# A nanobody interface with filamentous hemagglutinin

The target was filamentous hemagglutinin from Pseudomonas, possibly a single domain of it: MVGGLVGNLASGRVDTSHAKGSVSGGQSSRVGGLVGMNAGQISTSSAFATVKGGYYASLGGLVGMNTSSVLLSSASGKVNFSPAYGQLYGGLIGVNFGQQYLNSVSGAALDVPMIGRNLRF

The starting binder was a nanobody (VHH) of 124 residues: EVQLLESGGGEVQPGGSLRLSCAASGFTMKGQWFSWYRQAPGKQREWVSTIFDNGVTPYAESVKGRFTISRDNAKNTLYLQMSSLRAEDTAVYYCAKLPVLPNPLLSINGILYWGQGTLVTVKP

A model of the two together, with the target as the first chain:
């Protein structure tokens, strides 16, 4: 679990926070420009980060995998996926189980779908 | 044919425990992602927990510390151990095989499958 600010947000909050640069993970990693794995509350935050990972990684411009909430947040960095690697990737969130709304993507994050795999029904 | 069949539902008193099972057939459970979802009357289907192929098990906030997801690859069976049950846990519980690959045309690894559901009722 790798993030530009936090690898694993197991609980608590990330508010009004911003990350830039690059974030890289290995095989089956959860890579986010801001947060790798989110089980807490993210709001009013952004990432301008290039993200990449290994085989079967989950890549998000902001959050690699979300199981709680992401609100009023944005991503604008490049999700540098590898087509042969079986990755799941989104401009904002790689894999989503939780709430997300009032979020946006811009810049290079628009080159892929906003949510890579949405498993919230 | 891929099938998922839930069992173990029933009536229970508040504070009680139940163990749900989801028997998988038509494919091997190893390497796959599985989840439990639930749907209370008049509500949208809600994610409960996931078990990934590497053994990582995230939980919805409403069930953390009370529910445990597990699986037995030799028995091809997914489990949900529920404890400290509350009235708000009353729902039909569904197991699901999640798509682990982006392209469903390549294999069952890209296809979402649902079980038929098992009813859990926590008495008032």
């Amino acid at each position: 679990m790798v993030g530009g600010l936090v690898g694993n947000l197991a609980s608590g909050r990330v508010d009004t926070s911003h990350a830039k640069g690059s974030v890289s993970g290995g095989q089956s990693s959860r890579v986010g420009g801001l947060v790798g794995m989110n089980a807490g509350q993210i709001s009013t935050s952004s990432a301008f980060a290039t993200v990449k990972g290994g085989y079967y990684a989950s890549l998000g411009g902001l959050v690699g995998m979300n199981t709680s909430s992401v609100l009023l947040s944005s991503a604008s960095g490049k999700v540098n996926f590898s087509p042969a690697y079986g990755q799941l990737y989104g401009g904002l969130i790689g894999v989503n189980f939780g709430q997300q709304y009032l979020n946006s993507v811009s810049g290079a994050a628009l080159d892929v779908p906003m949510i890579g795999r949405n498993l919230r029904f | 044919e891929v099938q998922l069949l839930e069992s173990g539902g029933g009536e229970v008193q508040p504070g009680g425990s139940l163990r749900l099972s989801c028997a998988a057939s038509g494919f091997t459970m190893k390497g796959q992602w599985f989840s439990w979802y639930r749907q209370a009357p008049g509500k949208q289907r809600e994610w409960v927990s996931t078990i990934f192929d590497n053994g990582v098990t995230p939980y919805a906030e409403s069930v953390k510390g009370r529910f445990t997801i597990s699986r037995d690859n030799a028995k091809n069976t997914l489990y949900l151990q529920m404890s400290s049950l509350r009235a708000e846990d009353t729902a039909v519980y569904y197991c699901a095989k999640l798509p682990v690959l982006p392209n469903p045309l390549l294999s069952i690894n890209g296809i979402l499958y649902w079980g038929q559901g098992t009813l859990v009722t926590v008495k008032p």

The site was largely hydrophobic and built mostly from loops. It included target Met65, Phe97, Leu119 and Phe121, with Leu88 on a strand and the charged side chains of Arg30 and Arg117 within reach. The nanobody met it with framework residues and all three binding loops, CDR1, CDR2 and CDR3. Numbering here is sequential along each chain.

All structures and binding effects were computed, and it would take experiments to confirm them. Each variant was made from, and compared with, the best design up to that point, called the working design.

## CDR3 at target Phe97 and Arg117

The first variant combined L98N and P99Y in CDR3 and came out far behind in the prediction. Binder Leu98 had rested against target Phe97 and Leu119, while Pro99 lay against target Arg117 and hydrogen-bonded to it through the backbone. The variant could not be placed reliably. A polar amide among hydrophobic groups and the loss of proline's rigidity were both plausible causes.

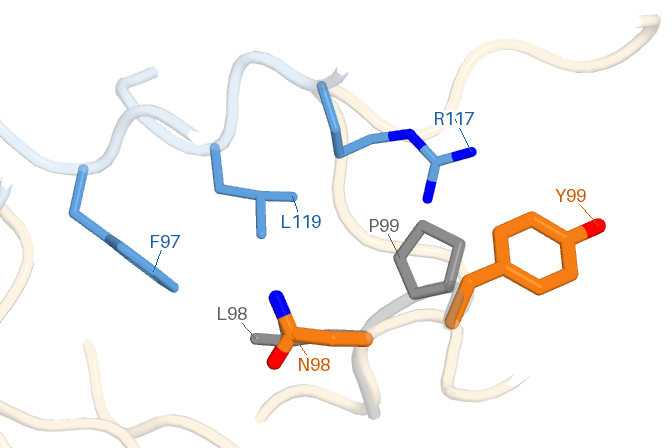
L98N and P99Y are laid onto the earlier pose, with old side chains in gray, new ones in orange and target Phe97, Arg117 and Leu119 in blue. Only one of the repeated predictions is pictured each time, with dashes for its possible hydrogen bonds; the text goes by what most predictions agree on, which may be fewer bonds.

For L98M alone, the predicted effect was negative. Methionine kept the contact with target Leu119 but lost Phe97. Further along the loop, binder Leu101 lost its backbone hydrogen bond to target Arg117, and Pro102 its packing against target Leu88. Hydrophobicity alone seemed insufficient, perhaps because leucine's branched shape helped seat the loop.

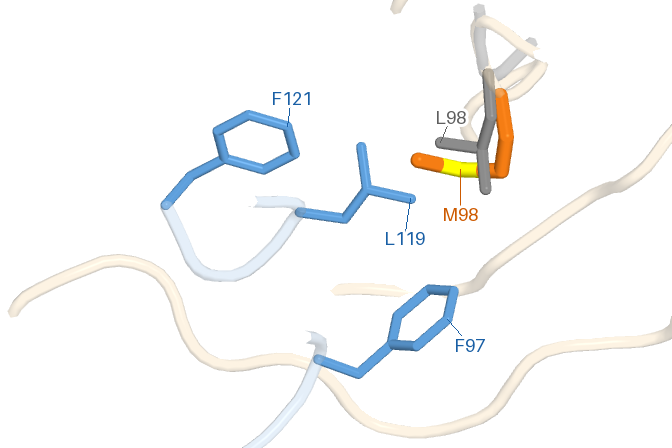
L98M is shown with target Phe97, Leu119 and Phe121.

L98F was far inferior by the score. Where leucine had fitted against target Phe97 and Leu119, phenylalanine gave no dependable binding geometry. The space may have been too tight for a rigid aromatic ring.

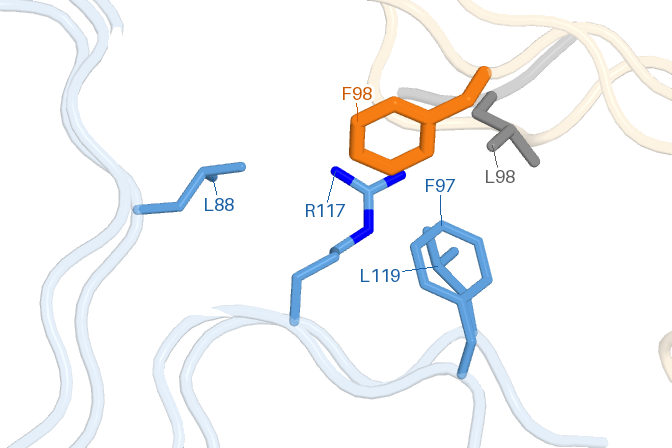
L98F is shown with target Leu88, Phe97, Arg117 and Leu119.

Pairing P99V with P102D had a large negative predicted effect. Binder Pro99 had engaged target Arg117, and Pro102 had lain against target Gly86 and Leu88, but the new contacts could not be assigned with confidence. Removing both prolines may have loosened CDR3, and aspartate may have brought a charge too near a nonpolar surface.

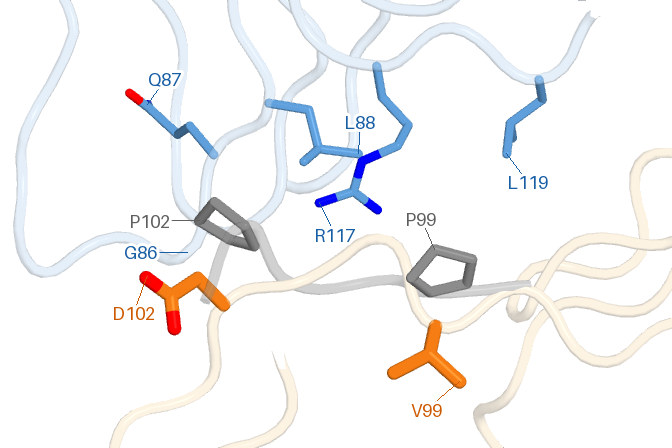
P99V and P102D are laid onto the earlier pose beside target Gly86, Leu88 and Arg117.

## The loops around target Met65 and Leu88

With S35Y in CDR1 and V56W in CDR2, the variant came out far behind in the prediction. Binder Ser35 had only grazed target Phe97, as had Val56 target Arg30. No trustworthy pose emerged. Either aromatic ring could have crowded the interface, since a light contact need not imply spare room.

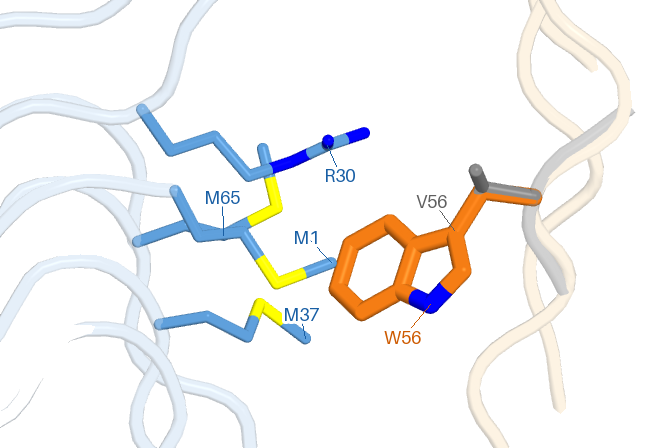
V56W is laid onto the earlier pose near target Arg30, Met37 and Met65.

F52L in CDR2 came out ahead in the prediction and replaced the start as the working design. Binder Phe52 had packed against target Met65 and Phe97, whereas leucine only brushed Arg30 and Met65. Binder Trp33 gained contact with target Met65, although CDR3 lost the packing of Pro99 against target Arg117 and of Pro102 against target Leu88, along with the Leu101 backbone hydrogen bond. The smaller side chain may have let Trp33 settle, but the contacts did not fully explain the gain.

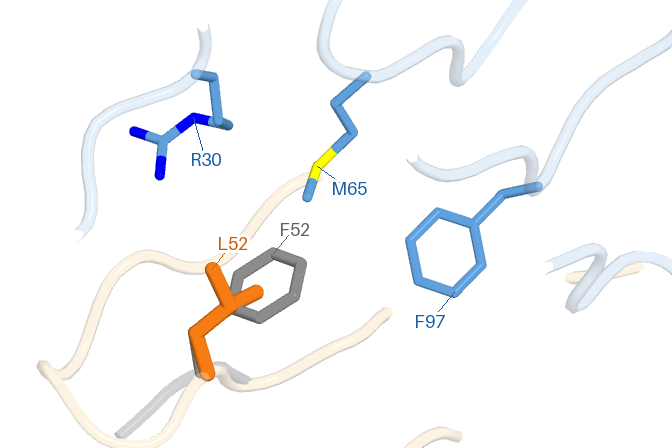
F52L is shown with target Arg30, Met65 and Phe97.

## CDR3 along target Gly86 and Arg117

The CDR3 pair V100L and L101H was superior by the score, and both edits were carried forward. Binder Val100 had made only glancing contact with target Leu88 and Arg117, while Leu100 formed a backbone hydrogen bond to Arg117. His101 settled against target Gly86, which Leu101 had scarcely reached. Because the new bond used the main chain, the benefit may have come from repositioning the loop, though neither edit could be credited alone.

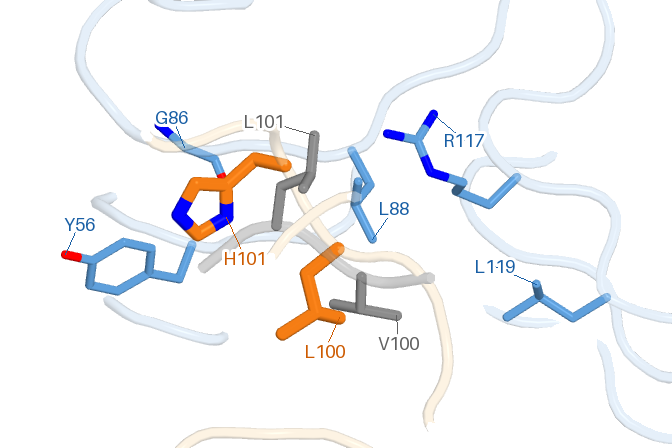
V100L and L101H are shown with target Gly86, Leu88, Arg117 and Leu119.

The predicted effect of D53F in CDR2 with P99E in CDR3 was strongly negative. Binder position 53 stayed at the fringe of target Ser28. Pro99 had by now both a backbone bond to target Arg117 and packing against Leu119, but glutamate held no lasting contact. The pose shifted, parting binder Leu98 from target Phe97 and undoing the contacts of Leu100 and His101. This was consistent with proline bracing CDR3, although D53F may have contributed.

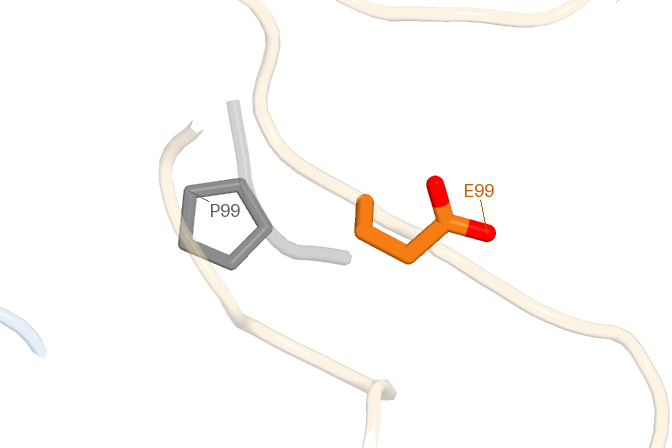
P99E is shown with the old binder laid onto the new pose and no target residue close enough to draw.

## CDR2 at target Arg30 and Met37

N54D and V56D in CDR2 had a positive predicted effect, and both entered the working design. Binder Asn54 had only skimmed target Ser28 and Arg30, whereas Asp54 formed a salt bridge with Arg30. Asp56 kept valine's packing against that arginine and also formed a salt bridge with it. Carboxylates complement arginine's positive guanidinium group, which probably explained the pair's advantage.

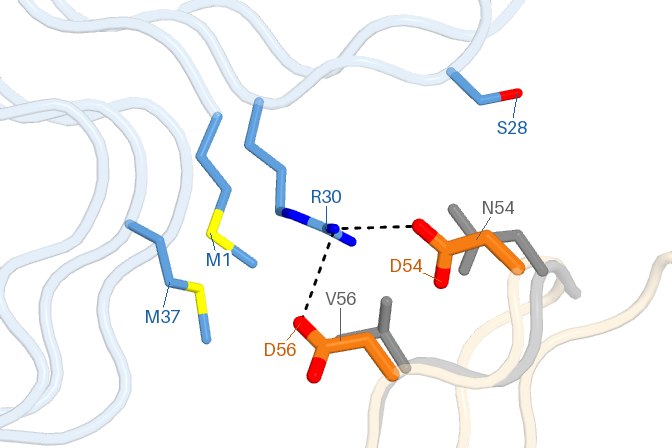
N54D and V56D are shown with target Ser28, Arg30 and Met37.

A variant with P58W in CDR2 and H101N in CDR3 was far inferior by the score. Tryptophan retained proline's contacts with target Met37 and Thr67 and also reached Met1, while Asn101 left target Gly86 and only grazed Arg117. Binder Pro99 gained packing against Arg117, but Leu52 lost a contact it had acquired with target Met65, Asp54 its salt bridge and Leu100 its backbone bond. The added packing apparently could not offset disturbances in both loops.

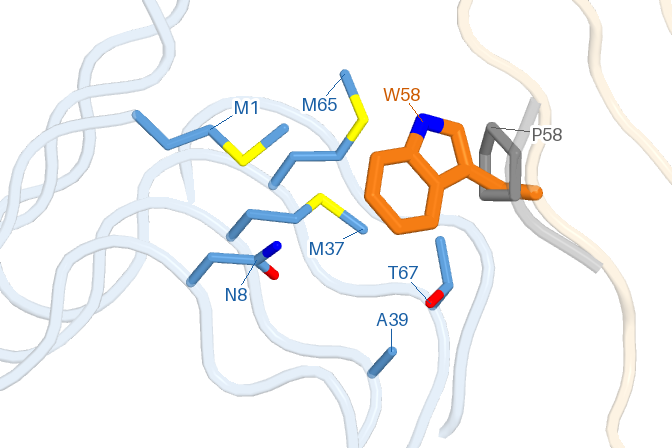
P58W is shown with target Met1, Met37, Met65 and Thr67.

## The hydrophobic patch around target Val95 and Phe97

W33V in CDR1 with L112M in CDR3 fell far behind in the prediction. Binder Trp33 had spanned target Met65, Leu88 and Val95, and valine made no persistent contact. Met112 kept target Phe121 and added Leu119. Binder Pro99 gained packing against target Arg117, and Leu100 against target Val95 and Leu119, but the Leu100 backbone bond and the His101 contact with target Gly86 disappeared. Losing the broad indole ring seemed the likelier cause.

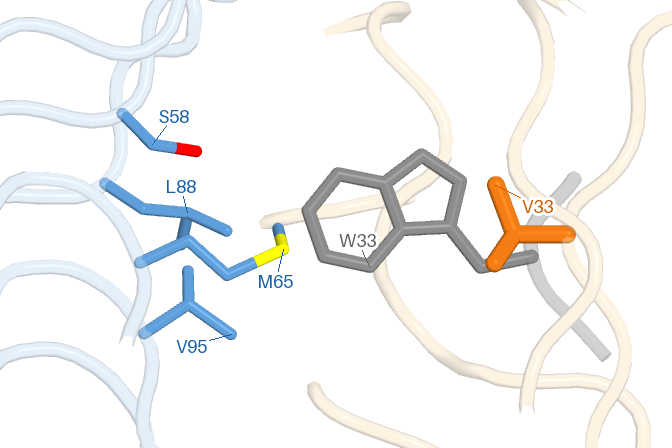
W33V is shown with target Ser58, Met65, Leu88 and Val95.

Combining W33N with the CDR2 edit T50L gave a strongly negative predicted effect. Binder Thr50 had sat against target Phe97, while Trp33 covered the neighbouring hydrophobic residues. The variant's placement was uncertain. Asparagine probably could not replace the ring's nonpolar surface, and leucine may have been too large at position 50.

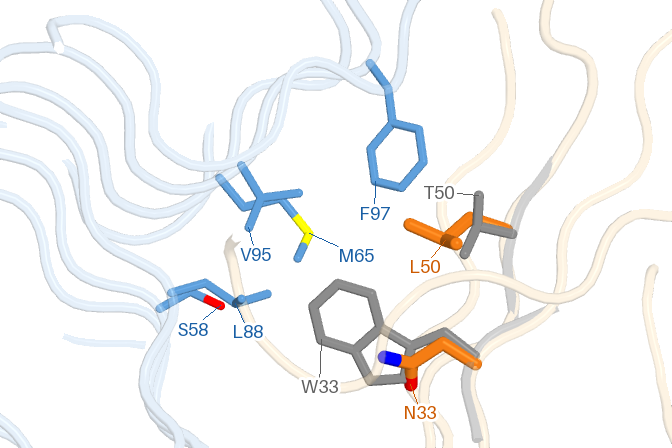
W33N and T50L are laid onto the earlier pose near target Met65, Leu88, Val95 and Phe97.

At the same positions, W33S and T50Q were far inferior by the score. Again, no reliable pose showed what replaced the original packing. Both new side chains were polar and plausibly ill suited to this patch, but their effects could not be separated.

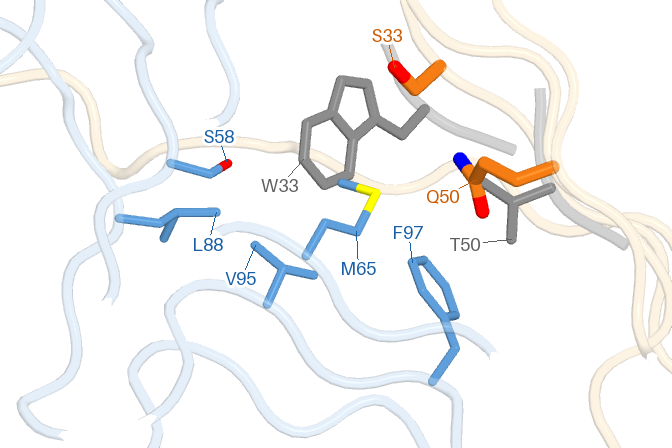
W33S and T50Q are shown with target Met65, Leu88, Val95 and Phe97.

T50W with L98W came out far behind in the prediction. Binder Thr50 and Leu98 had both touched target Phe97, and with tryptophans in their place the complex could not be modelled confidently. Overcrowding was a reasonable inference, in keeping with L98F.

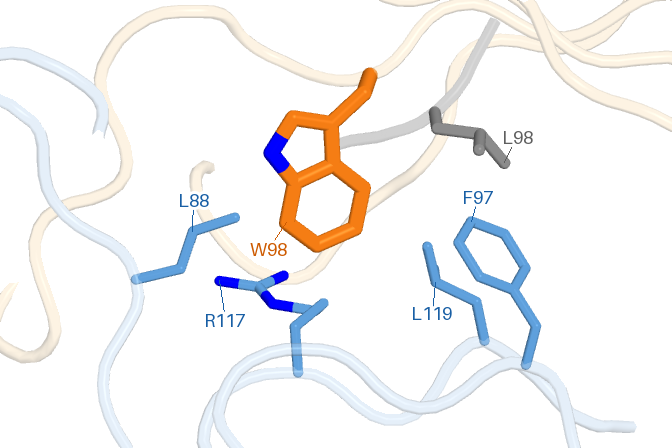
L98W is shown with target Leu88, Phe97, Arg117 and Leu119.

## Across the three binding loops

For D56E in CDR2 and L98R in CDR3, the predicted effect was large and negative. Glu56 lay against target Met1 instead of pairing with Arg30, and Arg98 against target Leu88 instead of Phe97 and Leu119. In the shifted pose, binder Asp53 gained a hydrogen bond to target Ser28, but Pro99 and Leu100 lost their backbone bonds, and Pro99 left target Leu119. A charge at hydrophobic position 98 may have driven the shift, so the cost of the longer acid remained unclear.

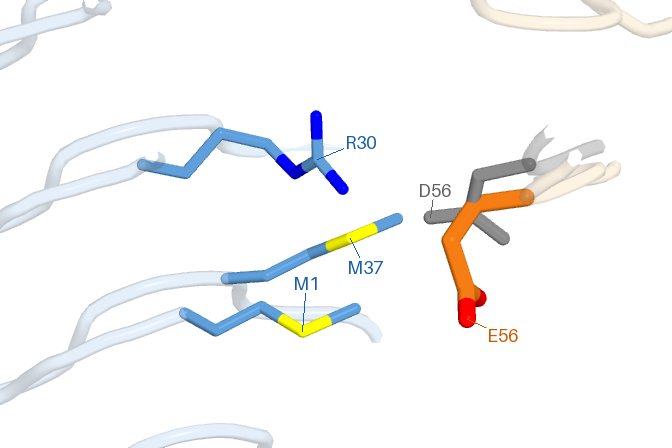
D56E is shown with target Met1, Arg30 and Met37.

The CDR3 edits H101G and N109D were inferior by the score. Gly101 gave up histidine's packing against target Gly86 and only brushed Leu88, while position 109 had no stable target contact before or after. Binder Asn103 gained contact with target Tyr56, but Leu100 lost its backbone bond to target Arg117. Glycine's flexibility may have unsettled that stretch of the loop.

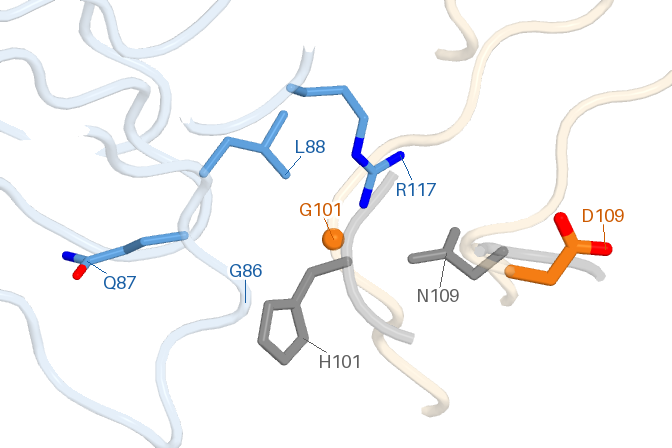
H101G and N109D are shown with target Gly86, Gln87, Leu88 and Arg117.

W33L in CDR1 and D53P in CDR2 put the variant far behind in the prediction. Leucine lost tryptophan's contacts with target Met65, Leu88 and Val95 and scarcely reached Leu119. Pro53 lost aspartate's faint contact with target Ser28, and the binder's Leu100 backbone bond disappeared. A smaller hydrophobic residue seemed unable to cover the patch, though proline may also have distorted CDR2.

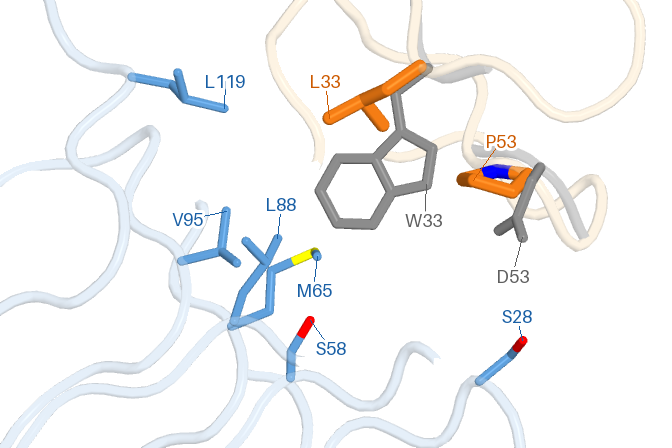
W33L and D53P are shown with target Ser28, Met65, Leu88, Val95 and Leu119.

## The whole interface

The best design carried F52L, N54D, V56D, V100L and L101H. It came out far ahead of the start in the prediction, with a confidently modelled interface.

Its sequence was: EVQLLESGGGEVQPGGSLRLSCAASGFTMKGQWFSWYRQAPGKQREWVSTILDDGDTPYAESVKGRFTISRDNAKNTLYLQMSSLRAEDTAVYYCAKLPLHPNPLLSINGILYWGQGTLVTVKP

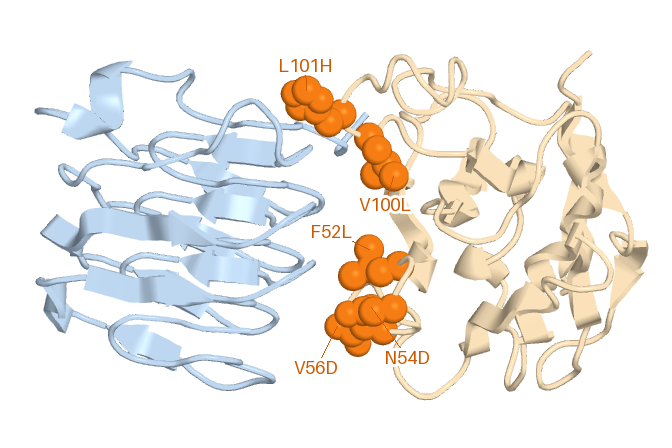
The final complex is shown with the target in pale blue, the binder in pale orange and side chains that differ from the start as orange spheres.

The predictions favored a closely fitted hydrophobic centre. Binder Trp33 spread a broad ring over target Met65, Leu88 and Val95, Leu98 fitted against target Phe97 and Leu119, and compact Thr50 also met Phe97. At position 52, beside target Met65, leucine was preferred to phenylalanine. Around this centre, binder Pro58 met target Met37 and Thr67, and Leu112 met target Phe121. The framework, which was never varied, placed Trp47 against target Thr67 and Phe97, and Tyr37 and Trp114 against target Phe121, with Tyr37 also hydrogen-bonding to the target's Leu119 backbone.

At the polar edges, the predictions favored aspartates at binder positions 54 and 56 facing target Arg30. They also favored a CDR3 that offered the backbone of Pro99 and Leu100 to target Arg117, with His101 against target Gly86.

They disfavored every tested replacement of binder Leu98, along with variants that shrank Trp33, enlarged Thr50, removed Pro99 or introduced bulky aromatic rings. Only positions 52 and 98 were edited alone, so the other preferences rested on paired edits. Across the series, extra contacts did not improve predicted binding when they came at the expense of the central packing and the Leu100 backbone bond.